Client: Which surface of the target does this nanobody cover?

Consultant: A mostly helical face and a neighboring loop on a recombinase family protein from Bacillota, where hydrophobic side chains lie among charged ones. Every structure and outcome here is computed, not measured.

Client: The target sequence is: MKKKLKAWIFCRVAPHSPTSLLTFQKEQLEEIAEACNMEVVGTTQVISDGKWLNGFEIKSLLIQIRRKKFDILLINSPYRISIYPDVYEEFETICRLYNVKVLTYMDYISK

The starting binder is: QVQLQESGGGLVQPGGSLRLSCAASGTDPDTYVLGWYRQAPGKERELVASITDRGNIEYAESVEGRFTISRDNVKNTLYLQMNSLKPEDTAMYYCRDLINGSWGQGTQVTVSS

Here is the predicted structure of the unmutated complex.
């Protein structure tokens, strides 16, 4: 039986950012899910510094990744996970190890 | 919090073998993804091998086929079996909890004739 790919939407803005930026990220990522016929099974919208993978929001996300609750993680850009490129590369390694693909809005629109 | 302690480094001849161990201790049990990094003098730290709590593994190209990562989830211990060692493998080897970001203090591996 063929199943729709399951997607998780993750949105993050820095402290003191307008909360409308979370809504904007979410709307952009919902466009991808709809265009690609994905089932959105969860959404995370958080305000945090976006530095390390041991923050509550990233650990919660990693629990869902480890449990394979979804196939695709939708994010606006790597900076939504971490402002540090090497930390993002570790995150992406973790996703690969659990067979979860990360798809960014920027990668999507550049096709 | 997770504390990491490496052991098993030493001096070995080219072509030799070493087995590194990393004991993880502290607050139970968020060591879902563990990895070995190494740093040679004057070079950047690099990821050598990583393993999940479910046994999924990734290796750097430079060590694939020669090194084997494994873990014992009961003992909360990470291992790196290093075979066919080359002088280029000379480095300080570090254990890392990739999610929590913890590092061990390192264990030196020196491959020299």
């Amino acid at each position: 039986m063929k199943k729709k790919l399951k997607a998780w939407i993750f949105c993050r803005v820095a402290p003191h950012s307008p909360t409308s930026l979370l809504t904007f990220q979410k709307e952009q990522l919902e466009e991808i899910a709809e265009a690609c016929n994905m089932e959105v099974v969860g959404t995370t919208q958080v305000i945090s510094d976006g530095k390390w993978l041991n923050g509550f929001e990233i650990k919660s996300l990693l629990i869902q990744i480890r449990r394979k609750k979804f196939d695709i993680l939708l994010i606006n850009s790597p900076y939504r996970i971490s402002i540090y490129p090497d930390v993002y590369e570790e995150f992406e390694t973790i996703c690969r190890l659990y067979n979860v693909k990360v798809l960014t809005y920027m990668d999507y629109i550049s096709k | 919090q997770v504390q990491l302690q490496e052991s098993g480094g030493g001096l070995v001849q080219p072509g030799g073998s070493l087995r590194l161990s990393c004991a993880a201790s502290g607050t139970d049990p968020d060591t879902y993804v563990l990895g070995w990094y190494r740093q040679a003098p004057g070079k950047e730290r690099e990821l050598v091998a990583s393993i999940t709590d479910r046994g999924n593994i990734e290796y750097a190209e430079s060590v694939e086929g020669r090194f084997t990562i494994s873990r014992d989830n009961v003992k909360n211990t990470l291992y790196l079996q290093m075979n066919s060692l080359k002088p280029e493998d000379t480095a300080m080897y570090y254990c890392r909890d990739l999610i929590n970001g913890s590092w061990g203090q390192g264990t030196q591996v020196t491959v020299s004739s």

Positions run sequentially along each chain, without antibody numbering. For the first trial, is D53S worth synthesizing if I want tighter binding?

Consultant: No, it is predicted to bind far worse. In CDR2, the binder's D53 forms a salt bridge with target R66 and a hydrogen bond to target Y98. With serine, no reliable binding pose emerges. Serine is shorter and uncharged, so it probably cannot hold those partners together as the carboxylate does.

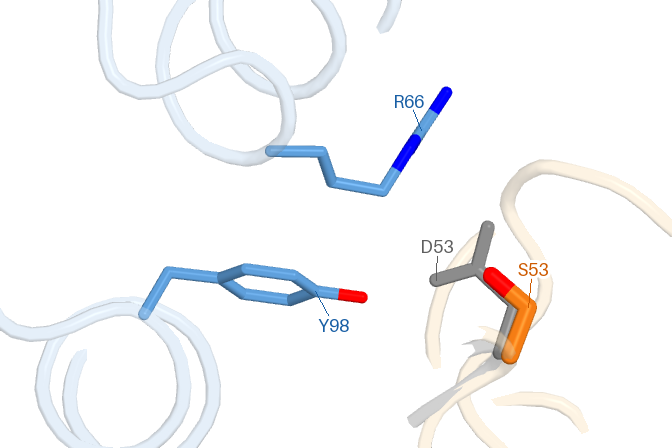
D53S near target R66 and Y98, with the old side chain gray, the new one orange and target residues blue. Dashes in these pictures mark polar contacts in a single prediction; a bond that most other predictions lack is treated as absent in the text.

Client: Back on the starting design, does T52R+I99V reduce affinity?

Consultant: Yes, predicted affinity drops sharply. The binder's T52, in CDR2, rests against target L97 and Y98, while its I99, in CDR3, lies against target K59 and L62. The variant has no convincing placement. Arginine may crowd a hydrophobic spot and valine may reach less far, but their effects cannot be separated.

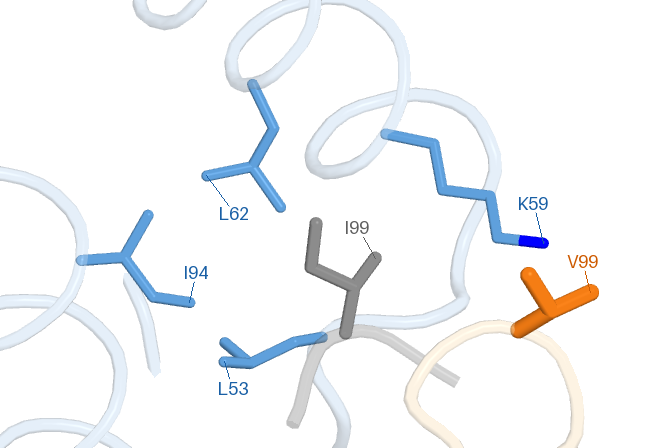
I99V, overlaid on the earlier pose, with target L53, K59, L62 and I94.

Client: Is binding gained or reduced with S50G+N100Q?

Consultant: Reduced, according to the prediction. The binder's N100, in CDR3, hydrogen-bonds to target K59 and, through the backbone, to target N54. Glutamine keeps the amide but is longer, and it only grazes N54. The binder's I99 also loses contact with K59, although its R96 packs more closely on target E90. In CDR2, S50 only brushes target T93 and L97, and glycine keeps just the latter contact. I suspect the lost hydrogen bonds, without ruling out the glycine.

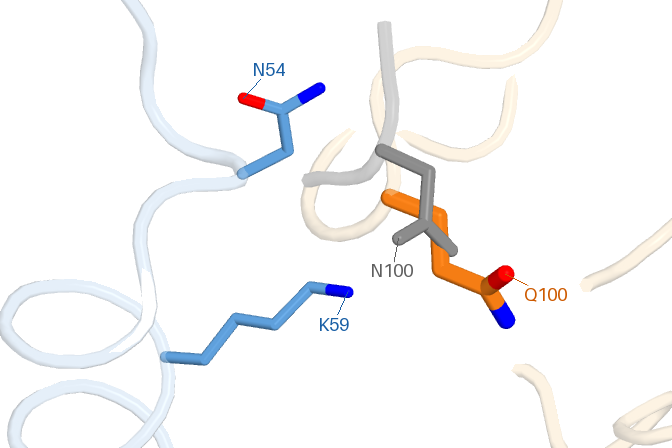
N100Q with target N54 and K59.

Client: Is N56Y likely to gain or lose affinity?

Consultant: It is likely to lose a great deal. The binder's N56, in CDR2, lies against target L97 and hydrogen-bonds to its backbone. Tyrosine might seem a natural partner for leucine, yet the variant finds no dependable pose. Perhaps a broad, rigid ring is hard to accommodate there.

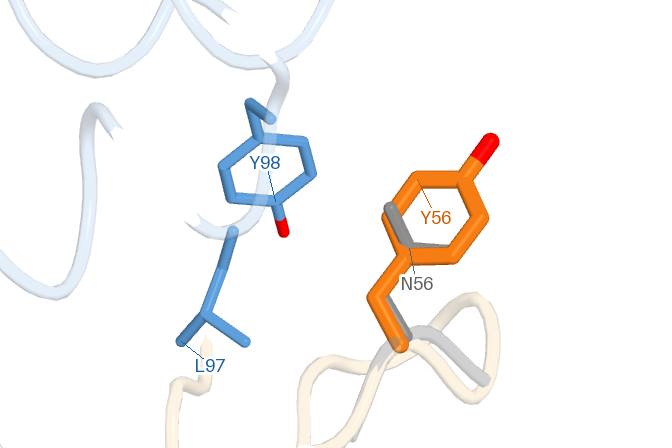
N56Y with target L97 and Y98.

Client: Pick the word for D53G+I99V: stronger or weaker?

Consultant: Weaker, and by a wide predicted margin, with no trustworthy pose. Glycine removes the binder's carboxylate that engages target R66 and Y98, and valine trims the side chain facing target K59 and L62. Since D53S alone does comparable damage, losing the aspartate could be enough. The effect of I99V by itself remains unknown.

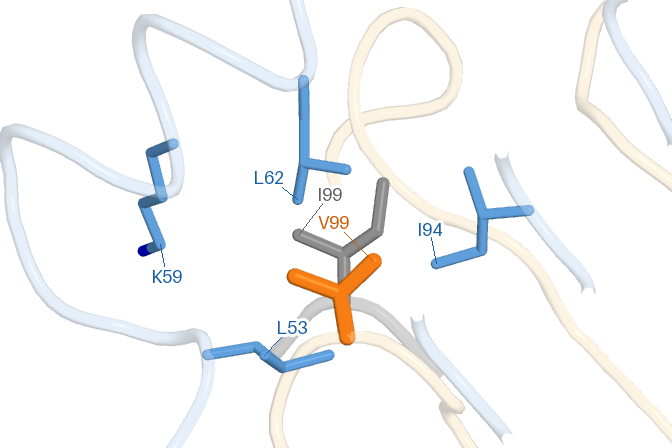
I99V with target L53, K59, L62 and I94.

Client: How does L98G+I99Q look for binding?

Consultant: Poor; modelled binding deteriorates severely. The binder's L98 lightly touches target L53, E90 and I94, next to I99 on target K59 and L62. After both mutations, the binder has no well-defined position. Glycine can loosen a loop and glutamine puts a polar group where hydrocarbon was, so CDR3 may lose both shape and hydrophobic surface.

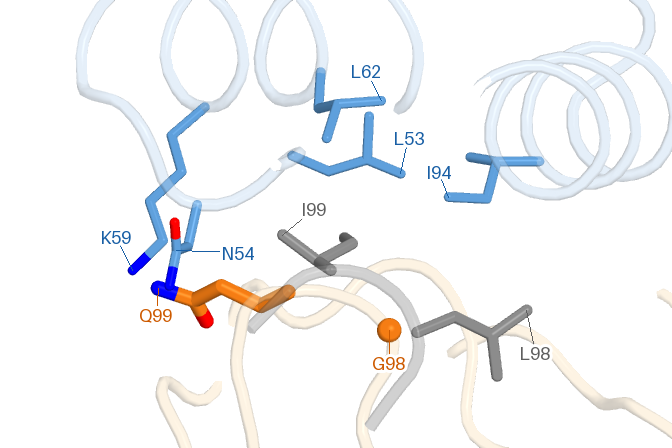
L98G+I99Q, overlaid on the earlier pose, with target L53, N54, K59, L62 and I94.

Client: Would N100F be worth making for tighter binding?

Consultant: No, it is expected to bind much worse, and no credible complex forms. Phenylalanine cannot reproduce the side-chain hydrogen bond from the binder's N100 to target K59. Its bulk may also disturb the backbone contact with target N54.

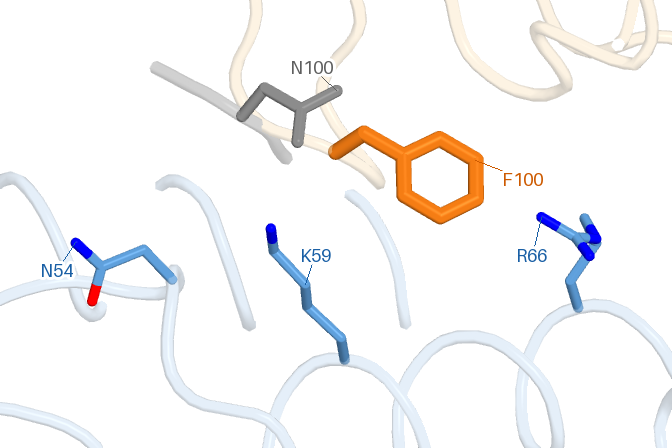
N100F with target N54, K59 and R66.

Client: Does N100S reduce the binder's affinity?

Consultant: Yes, computed affinity decreases, though less than with phenylalanine. Serine barely reaches target N54, and the hydrogen bonds to N54 and K59 disappear. Glutamine loses them too, which suggests that polarity is not enough and that asparagine has the length and geometry this spot needs.

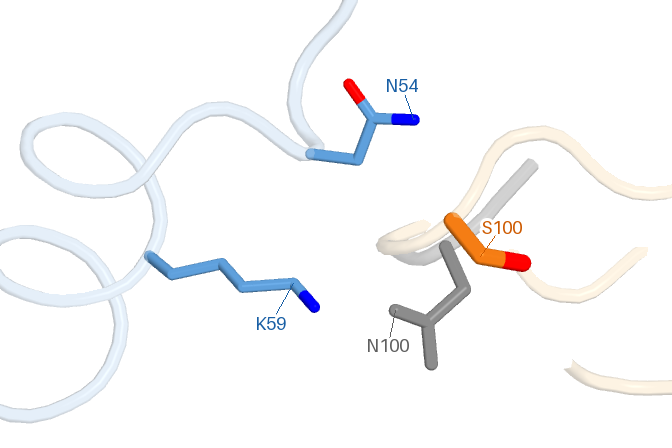
N100S with target N54 and K59.

Client: With T52Y, is binding gained or reduced?

Consultant: Greatly reduced in the prediction. The binder's compact threonine fits against target L97 and Y98, whereas tyrosine yields no reliable arrangement. Together with the variant containing T52R, this suggests little room for a large side chain at that position.

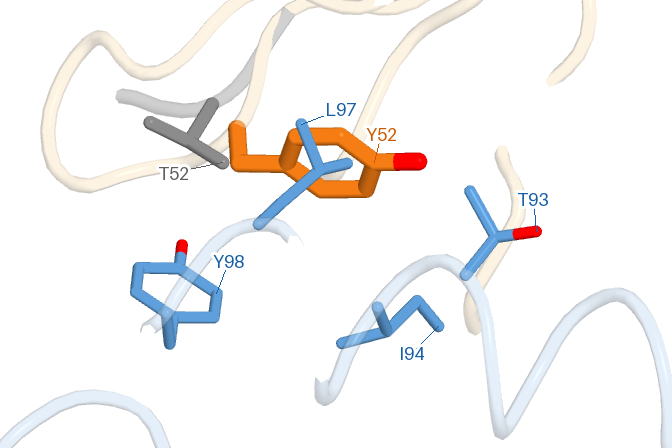
T52Y, overlaid on the earlier pose, with target T93, I94, L97 and Y98.

Client: Assess Y32W for me. Does it gain or lose affinity?

Consultant: It is likely to gain affinity. In CDR1, the binder's Y32 packs against target R66. Tryptophan keeps that contact and extends to target L62 and I63, so the larger ring probably covers hydrophobic surface that tyrosine leaves open. Elsewhere, the binder's framework Y37 and its R96 settle against target E90. This becomes the best design so far, and Y32W carries forward.

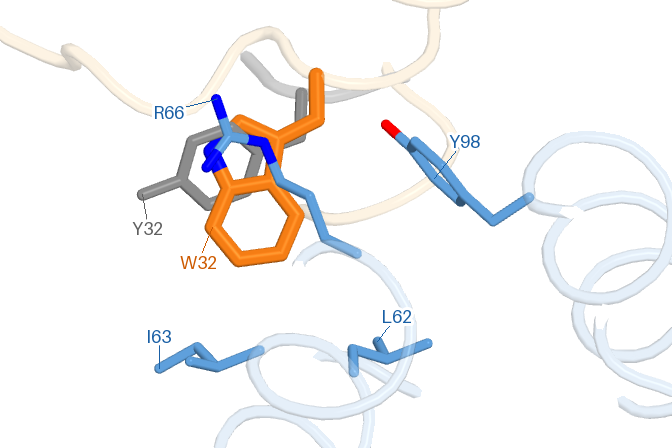
Y32W with target L62, I63, R66 and Y98.

Client: On that design, is S50G+I99F stronger or weaker?

Consultant: Weaker, as modelled. The binder's I99 now contacts target K59, L62 and I94. Phenylalanine trades I94 for I63 and adds a backbone hydrogen bond with K59, while G50 again loses the light touch on target T93. The binder also gains a salt bridge from D30 to target R66 and a backbone hydrogen bond from W32 to target Y98. However, its V33 leaves target I94 and Y98, and its N56 stops packing on target L97. The lost hydrophobic contacts may outweigh the gains, though either mutation could be responsible.

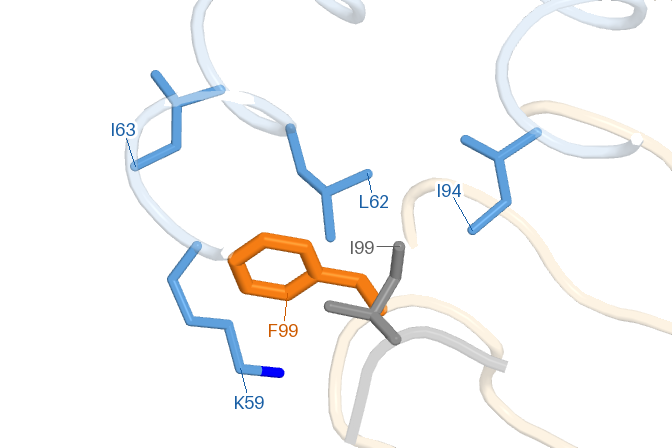
I99F with target K59, L62, I63 and I94.

Client: How does V33L look?

Consultant: Poor, with a large predicted loss and no settled pose. The binder's V33, in CDR1, nestles against target I94 and Y98. Leucine is hydrophobic too, but it is longer and branches farther out, so it probably overfills a close fit.

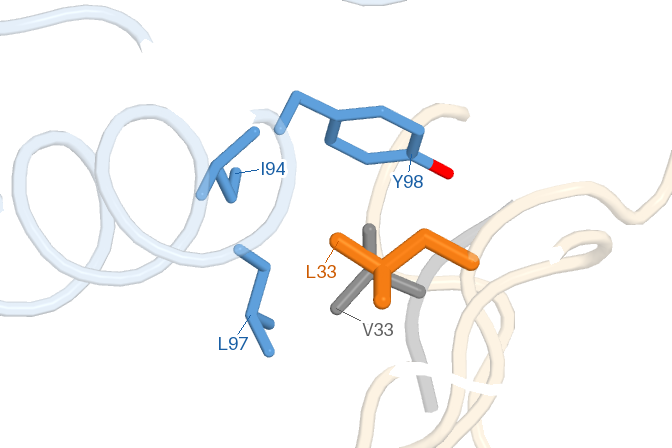
V33L with target I94, L97 and Y98.

Client: Is the binder mutation R96K worth synthesizing?

Consultant: Probably not; predicted binding is about unchanged. At the base of CDR3, arginine both packs against target E90 and forms a salt bridge with it. Lysine gives up the packing but keeps the bridge, suggesting that the positive charge matters most. The best design so far retains arginine.

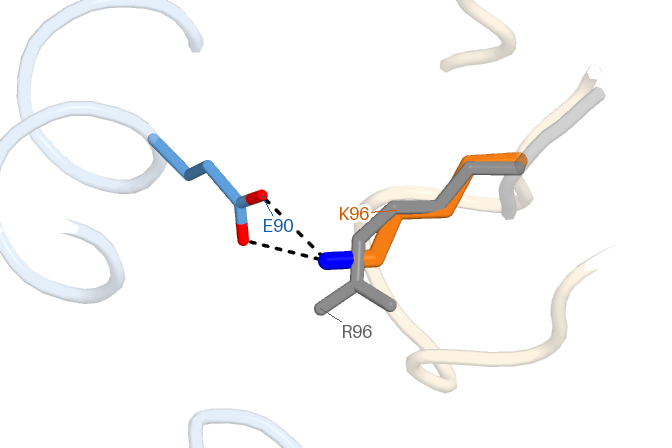
Binder R96K with target E90.

Client: Does N56R+G101Q reduce affinity?

Consultant: No, predicted affinity increases. The binder's G101, in CDR3, has no steady contact with the target. Glutamine there packs against target L53 and N54 and hydrogen-bonds to the L53 backbone and to E90, linking the target's loop and helix. Meanwhile, R56 gives up the hydrogen bond to target L97 and merely skims it. The binder's R96 also loses packing on E90, and its I99 leaves target L62. The new contacts point to glutamine as the source of the gain, but no variant isolates it. Both mutations join Y32W in the best design so far.

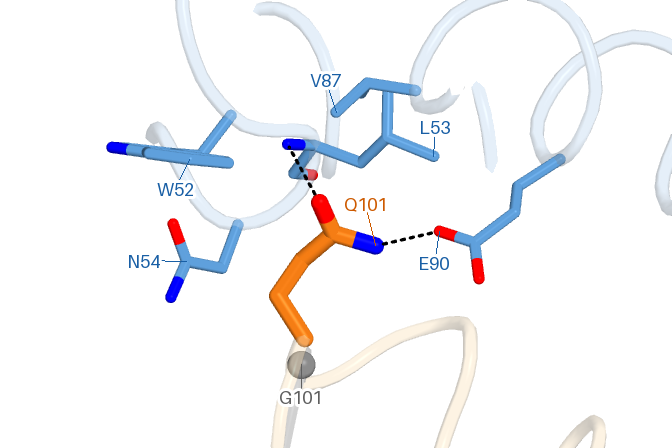
G101Q with target W52, L53, N54, V87 and E90.

Client: Is binding gained or reduced with L98E?

Consultant: Heavily reduced, by the computation, which finds no convincing pose. In the best design so far, the binder's L98 packs against target E90 and I94. Glutamate would bring a negative charge next to both an acid and a hydrophobic side chain, a plausible source of repulsion and poor burial.

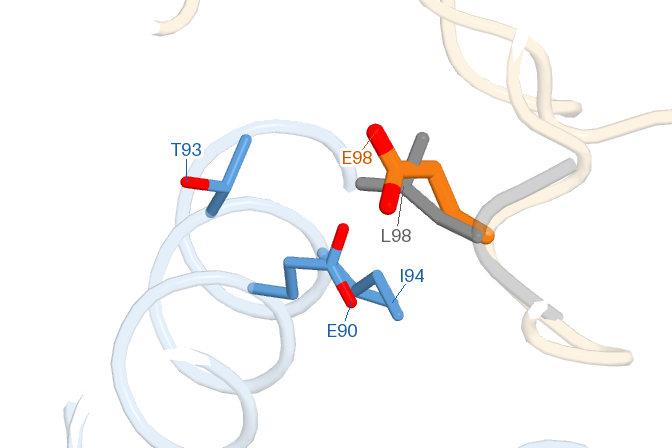
L98E, overlaid on the earlier pose, with target E90, T93 and I94.

Client: Should I expect I57W+Q101V to gain or lose affinity?

Consultant: Expect a large loss. At binder position 57, in CDR2, either residue only brushes target L97. Valine at 101 packs against target W52 and N54 but cannot make glutamine's hydrogen bonds to L53 and E90. The binder's N100 also loses its backbone bond with N54, although its R96 and I99 regain packing on target E90 and L62. That supports a role for glutamine's polar contacts, though the tryptophan may contribute to the loss.

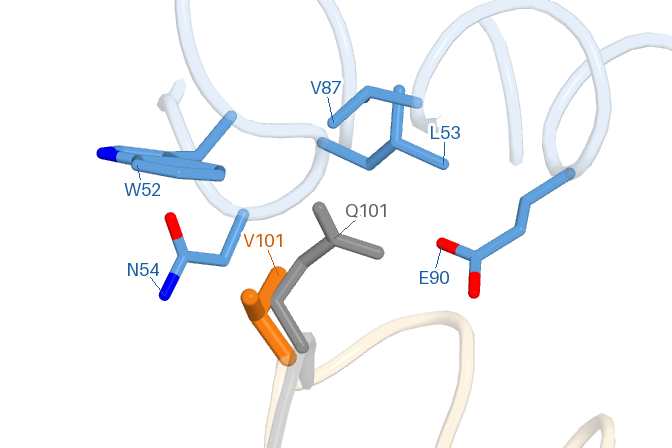
Q101V with target W52, L53, N54, V87 and E90.

Client: Stronger or weaker for E58R+I99Y?

Consultant: Much weaker in the prediction. The binder's E58, in CDR2, forms a salt bridge with the target's R96, and arginine replaces that attraction with neighboring positive charges. Tyrosine at 99 keeps contact with target K59, adds a backbone hydrogen bond there and trades target I94 for L62. The binder's L98 picks up target T93, but its W32 leaves K59, and its N100 and Q101 lose their hold on target N54. Both charge repulsion and a shifted CDR3 could contribute.

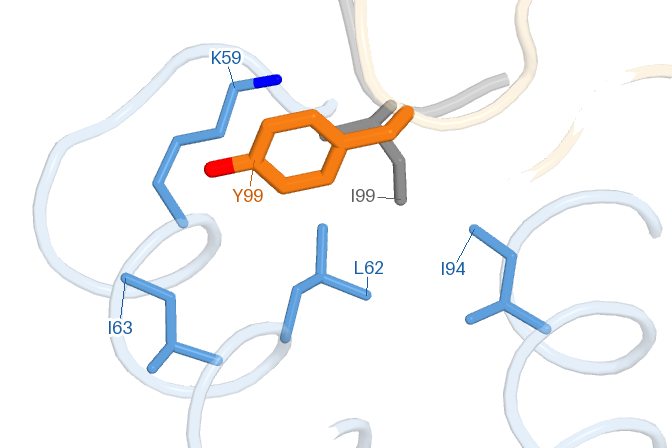
I99Y with target K59, L62, I63 and I94.

Client: Which design comes out best overall?

Consultant: Y32W+N56R+G101Q, which has a confidently modelled interface and is predicted to bind far better than the start. Its sequence is: QVQLQESGGGLVQPGGSLRLSCAASGTDPDTWVLGWYRQAPGKERELVASITDRGRIEYAESVEGRFTISRDNVKNTLYLQMNSLKPEDTAMYYCRDLINQSWGQGTQVTVSS

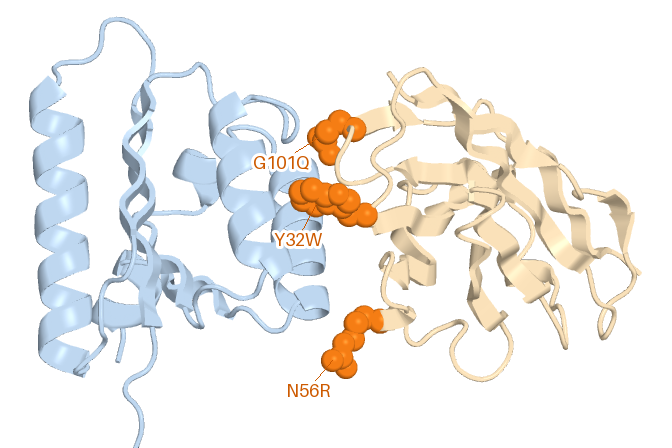
The final complex, with the target pale blue, the binder pale orange and the side chains that differ from the start as orange spheres.

Client: What does this target want from a binder?

Consultant: The predictions favor a large aromatic, tryptophan, at binder position 32 to cover target K59, L62, I63 and R66. Around target I94, L97 and Y98, they favor modest side chains that fit closely: the binder's V33, T52, L98 and I99.

They also favor matched charges, with binder D53 facing target R66, binder E58 facing target R96, and arginine or lysine at binder 96 facing target E90, which binder Y37 also hydrogen-bonds. Along the target's loop, they prefer the amides of binder N100 and Q101.

On the binder, they argue against extra bulk at 33 and 52, tyrosine at 56, an acid at 98, and replacing D53 or N100. Aromatics at 99, a charge reversal at 58 and valine at 101 also look unfavorable, though each appears only alongside another mutation.